The site on this target, a retrotransposon gag domain-containing protein from Pentapetalae, poses a mixed chemical problem. Greasy helix surfaces, with L20, F24, I28, A97 and W101 among them, sit beside charged residues such as D17, D25, E27 and R105. A binder has to bury the first without stranding the second.

Target: MLNITKLEFVALDISGDNYLSWIFDAEIHLDAKNLGETIKEKNEASSHDHARAMIFLRHHLHEGLKSEYLTVKNPFELWANLKERFNHQKTVILPNAHYAWMHLRLQDFKSVREYNSSLFKIVSQLKLHGETITK

The starting point is a three-helix minibinder. Helix 1 lies along the greasy surface, helix 2 reaches W101, Y115 and L119, and helix 3 with the loop after it covers the stretch from E8 to N34.

Starting design: SSEKEKREILLFFLHQAIKEERPDIIEQLYNAVDESLKREALSFLARLHHFMSDDPDSAISAAFRRELLRLVERYAQ

A model of the two together, with the target as the first chain:
Amino acid sequence: MLNITKLEFVALDISGDNYLSWIFDAEIHLDAKNLGETIKEKNEASSHDHARAMIFLRHHLHEGLKSEYLTVKNPFELWANLKERFNHQKTVILPNAHYAWMHLRLQDFKSVREYNSSLFKIVSQLKLHGETITK
Amino acid sequence: SSEKEKREILLFFLHQAIKEERPDIIEQLYNAVDESLKREALSFLARLHHFMSDDPDSAISAAFRRELLRLVERYAQ
């Protein structure tokens, strides 16, 4: 029973509960394999690289998701379809984290302590869990 | 919930620091989080290092891969 190769990270759940974590894992692991271009729109990656990326991405999907996207043949198309299905659940957290990252890069602060405190303080203040409850 | 959101934020910042190949930021993030998130960070970094290619054409430099190993070994007690 070694038909299933070792997973490099947790597979994307059919509920999408781990979608954001999965995106970060998948992107970094693709980049490490020189496959990061395959998930970009209108990329110039080879058909061989597209096939490798597709095998990798599908291997990290729940079986129900594999079946649902069986006919998708392009890594970008798969990536985009998964985003369409799951990303709107987390639309506020990522923009705030991107904003915080852009403003808190270590080179913009004189000390490590200031950087770390500002990073987690801003993210904590911008944590939208409490803000979205007031809707 | 709150712990899930903290984990996702940590992974996002680790993701950014890895893309910029900044082991100093990775170590600072590790030291800034609680013990549960420290274990999550080490698990993430250890898996990434384990599966990284030694391909000279890799987007991830060999020097950075070596720094990741040093960080994982230093903190994996």

Everything here is computed, not measured: the structures are models, and each change in binding is a structure prediction model's own judgement of that variant's interface.

### Trial 1: I9, F13, V33 and D57

What happens with I9V and F13Y on helix 1, V33A in a loop, and D57A in the loop after helix 3? The set ranks far worse than the starting design, which stays the incumbent. There, F13 packs against the target's W101 and D57's backbone hydrogen-bonds to N34, while I9 and V33 have no steady partner. The model finds no dependable docking for the variant. Tyrosine's added hydroxyl may sit poorly in F13's greasy setting, but four substitutions moved together.

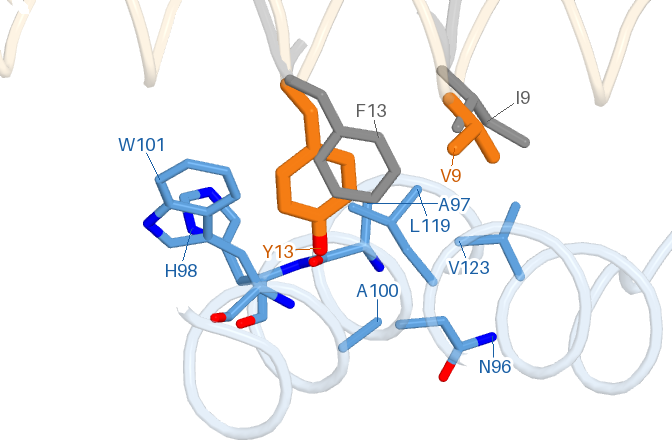
F13Y and I9V near target residues A97, W101 and V123, with old side chains in gray, new ones in orange and the target in blue. These views use one predicted model apiece and draw its polar contacts as dashes; a bond that most other predictions lack is treated as absent in the text.

### Trial 2: Q16, A17, R47 and D57

Can helix 1 take more aromatic bulk through Q16Y and A17F, alongside R47K on helix 3 and D57N in the loop? The predicted effect is strongly negative, and the incumbent stays. Q16 packs on the target's W101, A17 only grazes it, and R47's side chain hydrogen-bonds to the backbone of E8. None of this survives in a pose the model trusts. The bulk added at A17 may crowd W101, though the set can't be untangled.

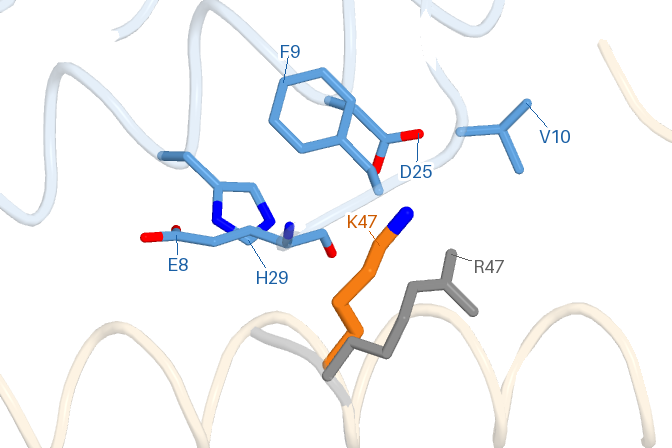
R47K beside target residues E8, F9 and D25.

### Trial 3: F12, A32, L48 and S58

How does the interface respond to F12H on helix 1, A32D on helix 2, L48V on helix 3 and S58V in the loop? This combination is computed to be highly unfavorable, so the incumbent holds. F12 packs on the target's F24, A97 and H98, L48 covers I28 and H29, and S58's side chain hydrogen-bonds to the backbone of the target's A32. The variant has no reliable pose. Valine at 58 can't make that hydrogen bond, which is probably part of the cost.

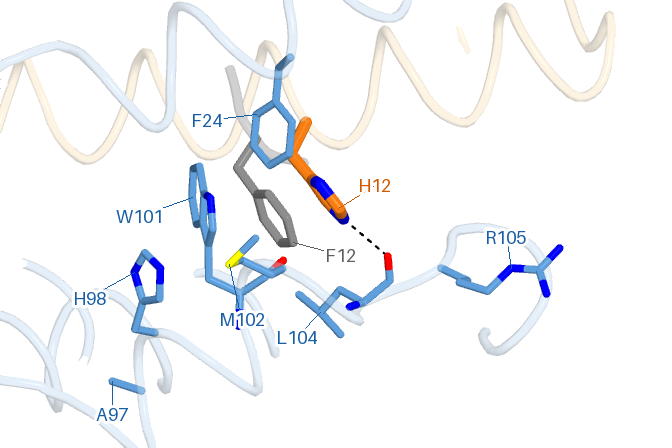
F12H among target residues F24, A97, H98 and W101.

### Trial 4: K4, E8, F13 and Q16

What if helix 1's charges are redrawn with K4D, E8L, F13E and Q16K? The modelled interaction gets much weaker, and the incumbent is unchanged. K4 forms a salt bridge with the target's D17, E8 lies against L20, and F13 and Q16 both pack on W101. With the substitutions, the model no longer commits to a binding mode. K4D sets a negative charge near D17's own, a likely source of repulsion.

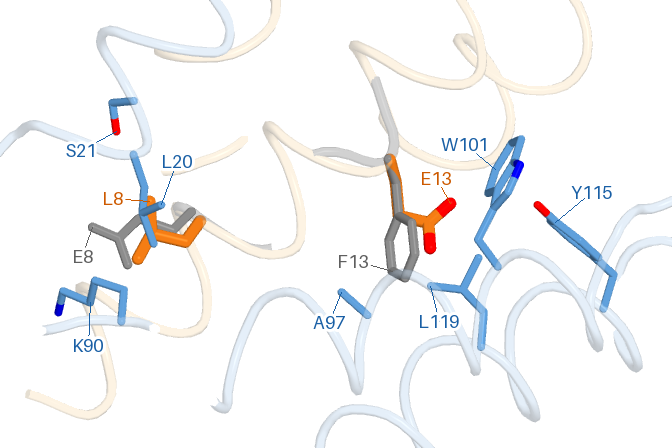
E8L and F13E near target residues L20, S21, A97 and W101.

### Trial 5: F13 and A32

Does a smaller, more polar residue work at position 13, with F13T on helix 1 and A32Q on helix 2? The pair ranks worse, and the incumbent remains. F13 packs on the target's W101, while the binder's A32 has no steady contact. The variant's placement is uncertain. Threonine offers far less greasy surface than phenylalanine, which may explain the drop, although A32Q could contribute.

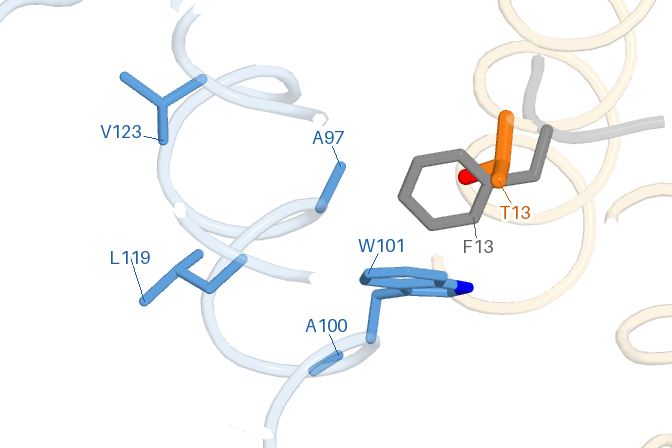
F13T facing target residues A97, A100, W101 and L119.

### Trial 6: V33, F51, M52 and D57

Helix 3 and its neighboring loops now receive V33K, F51E, M52G and D57I: how does the docking fare? They are expected to hurt badly, and the incumbent stays put. F51 packs on the target's K6, E8 and H29, M52 lightly brushes the target's A32, and D57 supplies its backbone bond to N34. The model offers no firm pose in exchange. Replacing an aromatic ring with a charged glutamate probably costs packing at 51.

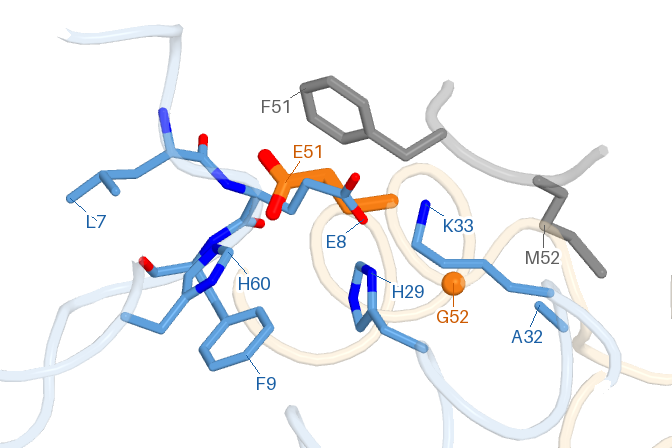
F51E and M52G near target residues E8, H29, A32 and K33.

### Trial 7: I9 and R47

Would I9V on helix 1 and R47M on helix 3 be tolerated as a pair? They rank far worse, leaving the incumbent in place. I9 has no steady target contact, whereas R47's side chain hydrogen-bonds to the backbone of the target's E8. No trustworthy pose comes back. Methionine can't replace that hydrogen bond, so R47M is the likelier culprit, but the pair doesn't prove it.

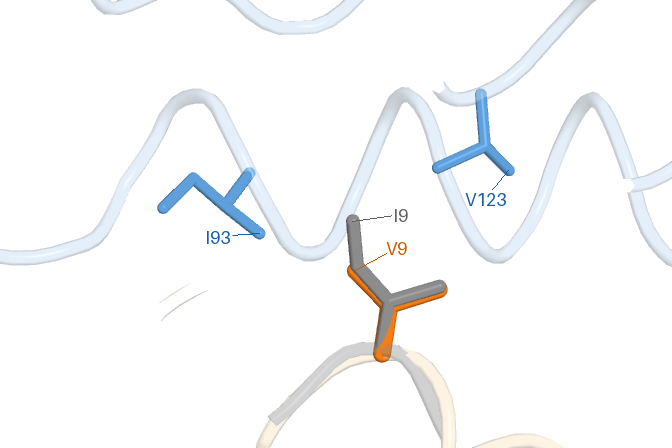
I9V near target residues I93 and V123.

### Trial 8: S2 and I9

What do two polar residues do on helix 1, with S2E near its start and I9Q further along? The pair ranks better and becomes the incumbent. Neither original residue has a steady contact. Q9 now packs on the target's I93, while E2 still touches nothing steadily. Elsewhere, L10 and V33 gain packing on L126, and F12 gains L94. Glutamine's longer side chain may help it reach I93.

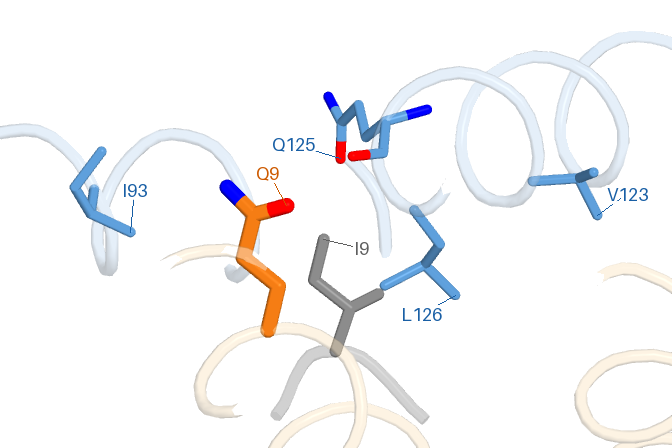
I9Q beside target residues I93, V123 and L126.

### Trial 9: I25 and L29

Can helix 2 accept I25P and L29F? The predicted effect is strongly negative, and the trial 8 design stays the incumbent. I25 packs on the target's W101, and L29 lies loosely near I122 and L126. The variant has no settled pose. Proline is smaller than isoleucine and phenylalanine larger than leucine, so the fit probably suffers, at one position or both.

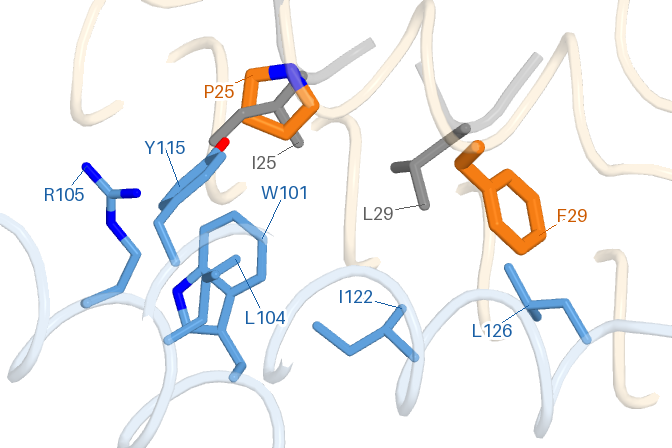
I25P and L29F near target residues W101, Y115, I122 and L126.

### Trial 10: K4 and H15

What follows from K4E and H15F, both on helix 1? The modelled interaction gets much weaker, so nothing is carried forward. K4 pairs with the target's D17. H15 packs on F24, E27 and I28 and hydrogen-bonds to E27, something phenylalanine's side chain can't do. The docking becomes unreliable. As with K4D, a negative charge near D17 is a plausible cause, though H15F is not cleared.

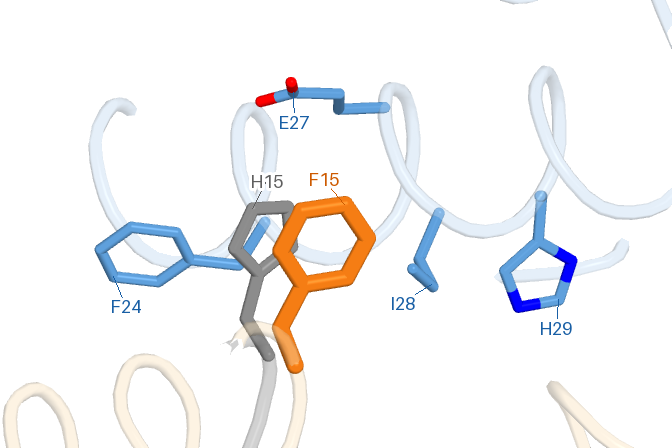
H15F among target residues F24, E27 and I28.

### Trial 11: A32 and I60

Is there room for larger or reshaped greasy side chains, with A32L on helix 2 and I60L in the last loop? The pair is computed to be highly unfavorable, and the incumbent stands. The binder's A32 packs on the target's V123, and I60 packs on the target's own A32. Neither contact can be read with confidence afterwards. Leucine may simply be too large for position 32.

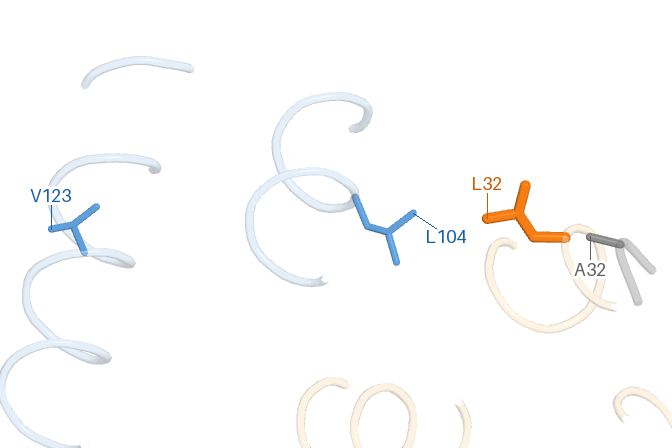
A32L near target residues L104 and V123.

### Trial 12: F44 and L48

How does helix 3 cope with F44D and L48I? The variant ranks far worse, and the incumbent is kept. F44 packs on the target's D25, and L48 on I28 and H29. The model can't place the new version securely. Aspartate at 44 would bring one negative charge close to another, a probable penalty, while the part played by L48I stays open.

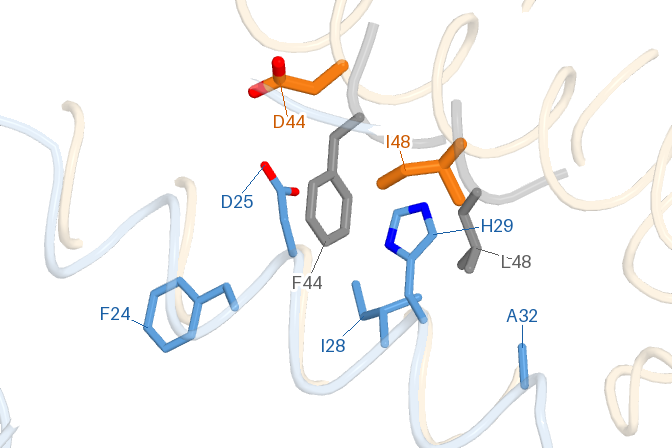
L48I and F44D near target residues F24, D25, I28 and H29.

### Trial 13: M52 and D57

Do M52L on helix 3 and D57Y in the loop preserve the contacts there? Mostly, yet the pair ranks worse and the incumbent remains. L52 still brushes the target's A32, and Y57 keeps the backbone bond to N34. F44 gains I28, F51 trades K6 for K33, and A59 gains a backbone bond to the target's A32. K19, however, loses its salt bridge with E27. That lost charge pairing may matter, but the contacts don't fully explain the result.

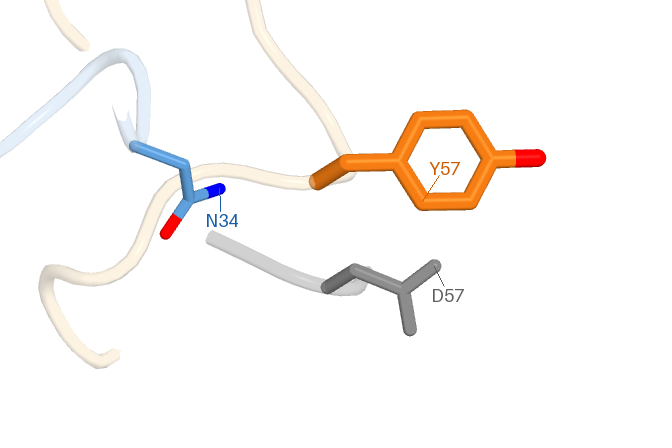
D57Y beside target residue N34.

### Trial 14: Q16 and F51

What do Q16E on helix 1 and F51Y on helix 3 bring? They are expected to hurt badly, and the incumbent carries on. Q16 packs on the target's W101, and F51 on K6, E8 and H29. The variant gives no dependable view of either. A charge at 16 probably suits the face of W101 poorly, but F51Y may share the blame.

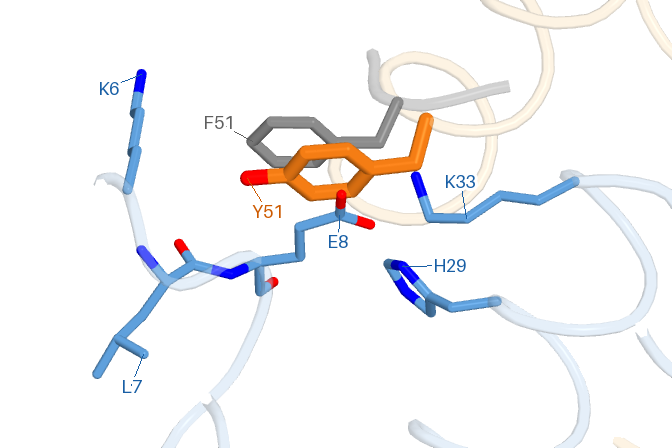
F51Y near target residues K6, E8, H29 and K33.

### Trial 15: Q28 and F51

Does a greasier helix 2 and a larger ring on helix 3 help, through Q28L and F51W? The predicted effect is strongly negative, and the incumbent survives. Q28 packs on the target's L119, while F51 covers K6, E8 and H29. Confidence in the docking disappears. Tryptophan may be too bulky for position 51, though Q28L changed alongside it.

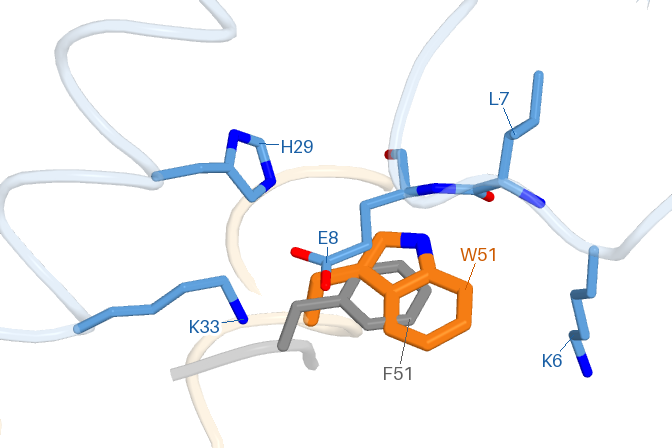
F51W among target residues K6, E8, H29 and K33.

### Trial 16: Q16 and E20

What about Q16M and E20D, two neighbors on the W101 side of helix 1? The modelled interaction gets stronger, and both join the incumbent. M16 still packs on the target's W101, where A17 now packs too. D20 keeps its packing and its salt bridge with R105 but gives up E20's hydrogen bond to W101. Methionine is less polar than glutamine, which probably suits that aromatic neighbor.

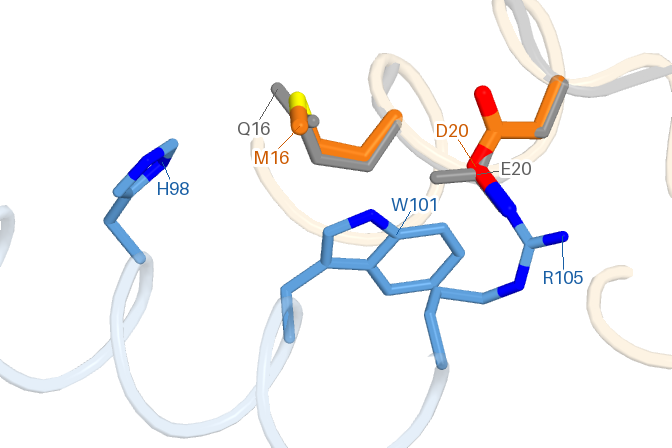
E20D and Q16M facing target residues H98, W101 and R105.

### Trial 17: E8, L48, F51 and D55

What do shorter side chains do, with E8D on helix 1, L48S and F51V on helix 3, and D55S in the following loop? The set ranks far better and becomes the incumbent. D8 stays packed on the target's L20. S48 only skims I28, and V51 leaves K6 and E8 for H29 and A32. S55 lightly touches A32 and K33. Farther off, E2's side chain hydrogen-bonds to the backbone of H129, E3 packs on L128 and R47 on L7, while R7 loses S21. The smaller side chains may allow a closer fit, but no single substitution earns the credit.

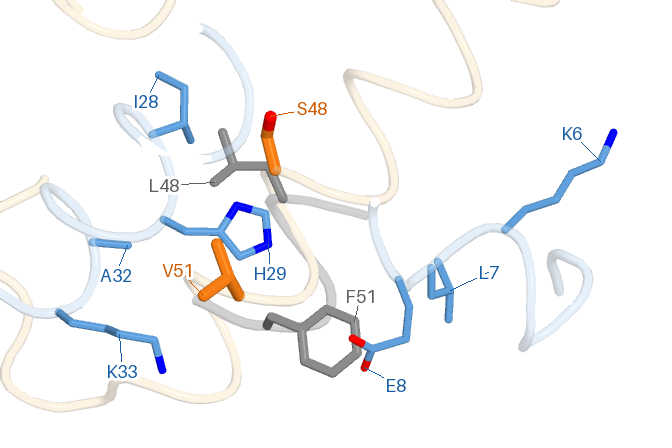
F51V and L48S near target residues K6, I28, H29 and A32.

### Trial 18: K4 and A32

Can K4H on helix 1 and A32D on helix 2 fit the new arrangement? The pair ranks worse, and the trial 17 design stays the incumbent. K4's contacts with the target's D17 vanish. D32 swaps its packing on V123 for glancing touches on L128, H129 and I133. Q9 gains L126 and I25 gains Y115, but E2 and E3 lose H129 and L128. A charged aspartate is probably a poor match for greasy V123.

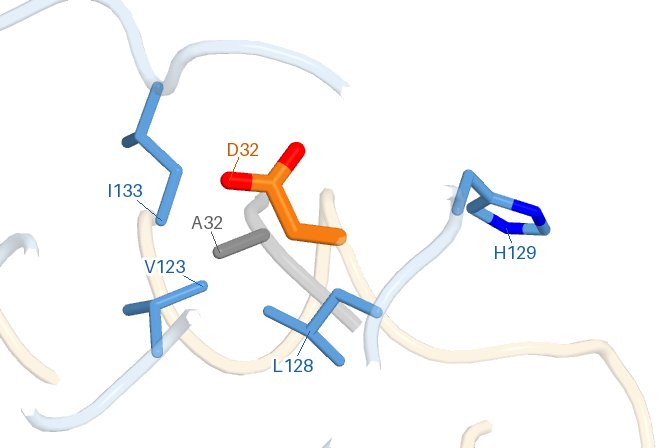
A32D near target residues V123, L128, H129 and I133.

### Trial 19: R47 and H50

What happens when helix 3 takes two asparagines, R47N and H50N? The variant is computed to be highly unfavorable, and the incumbent is retained. R47 packs on the target's L7 and F9 and forms a salt bridge with D25. N47 keeps L7 and a hydrogen bond to D25, but N50 loses H50's packing on L7. R22, V51 and S55 gain contacts, while E2, E3 and K6 lose theirs near the target's far end. Neutral asparagine can't form a salt bridge, a likely part of the loss.

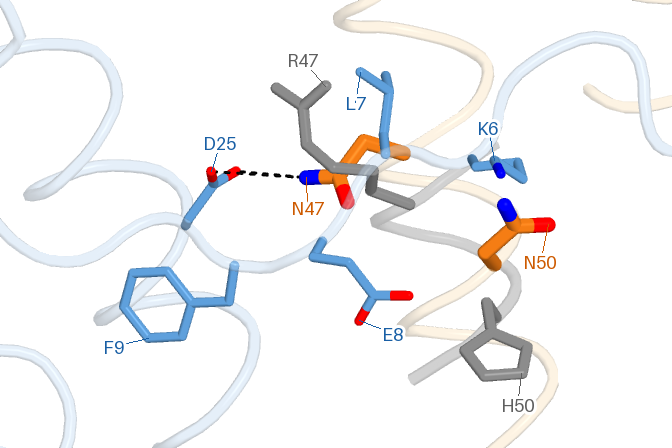
R47N and H50N near target residues L7, F9 and D25.

### The best design

The trial 17 design is the overall best, and it ranks far better than the start. It carries S2E, E8D, I9Q, Q16M, E20D, L48S, F51V and D55S.

Final design: SEEKEKRDQLLFFLHMAIKDERPDIIEQLYNAVDESLKREALSFLARSHHVMSDSPDSAISAAFRRELLRLVERYAQ

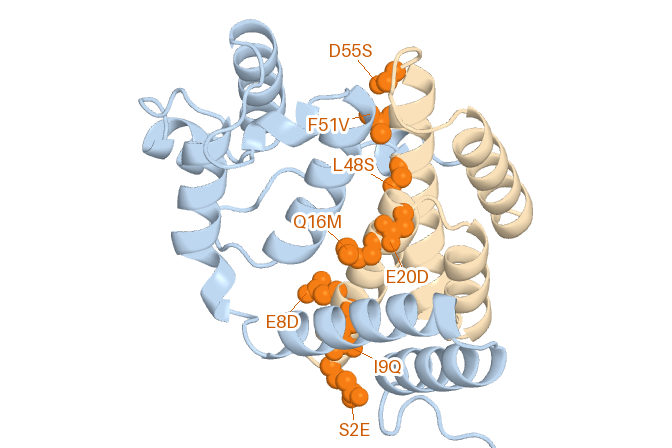
The whole final complex, with the target in pale blue, the binder in pale orange and the side chains that differ from the start as orange spheres.

### What this target wants from a binder

The predictions favor a greasy helix 1 core. L11 and F12 meet the target's F24, and F13 meets W101. Every replacement tried at F12 or F13 ranks worse, always in company, so keeping both phenylalanines is the safer choice. At 16, methionine appears in an improved pair, while tyrosine, lysine and glutamate all appear in losing sets.

Around that core, charges should answer the target's own. A positive residue at 4 suits D17, and both acidic replacements sit in variants that rank far worse. D20 pairs with R105, K19 with E27, and R47 with D25. Lysine, methionine and asparagine at 47 all come with large predicted losses.

Helix 3 seems to prefer modest size at 51: valine belongs to the best set, while tyrosine, tryptophan and glutamate belong to losing ones. Serine at 48 shares that success, but its own effect is unknown. On helix 2, alanine at 32 looks best left small and uncharged, since leucine, glutamine and aspartate all accompany losses. D57 is also worth keeping, though the reason is unclear: its backbone bond to N34 survived D57Y, and that pair still ranked worse.

Avoid acids near D17 or D25, and be wary of extra bulk at 32 and 51. Most substitutions were tested in groups, so these are leads to test one at a time, not settled rules.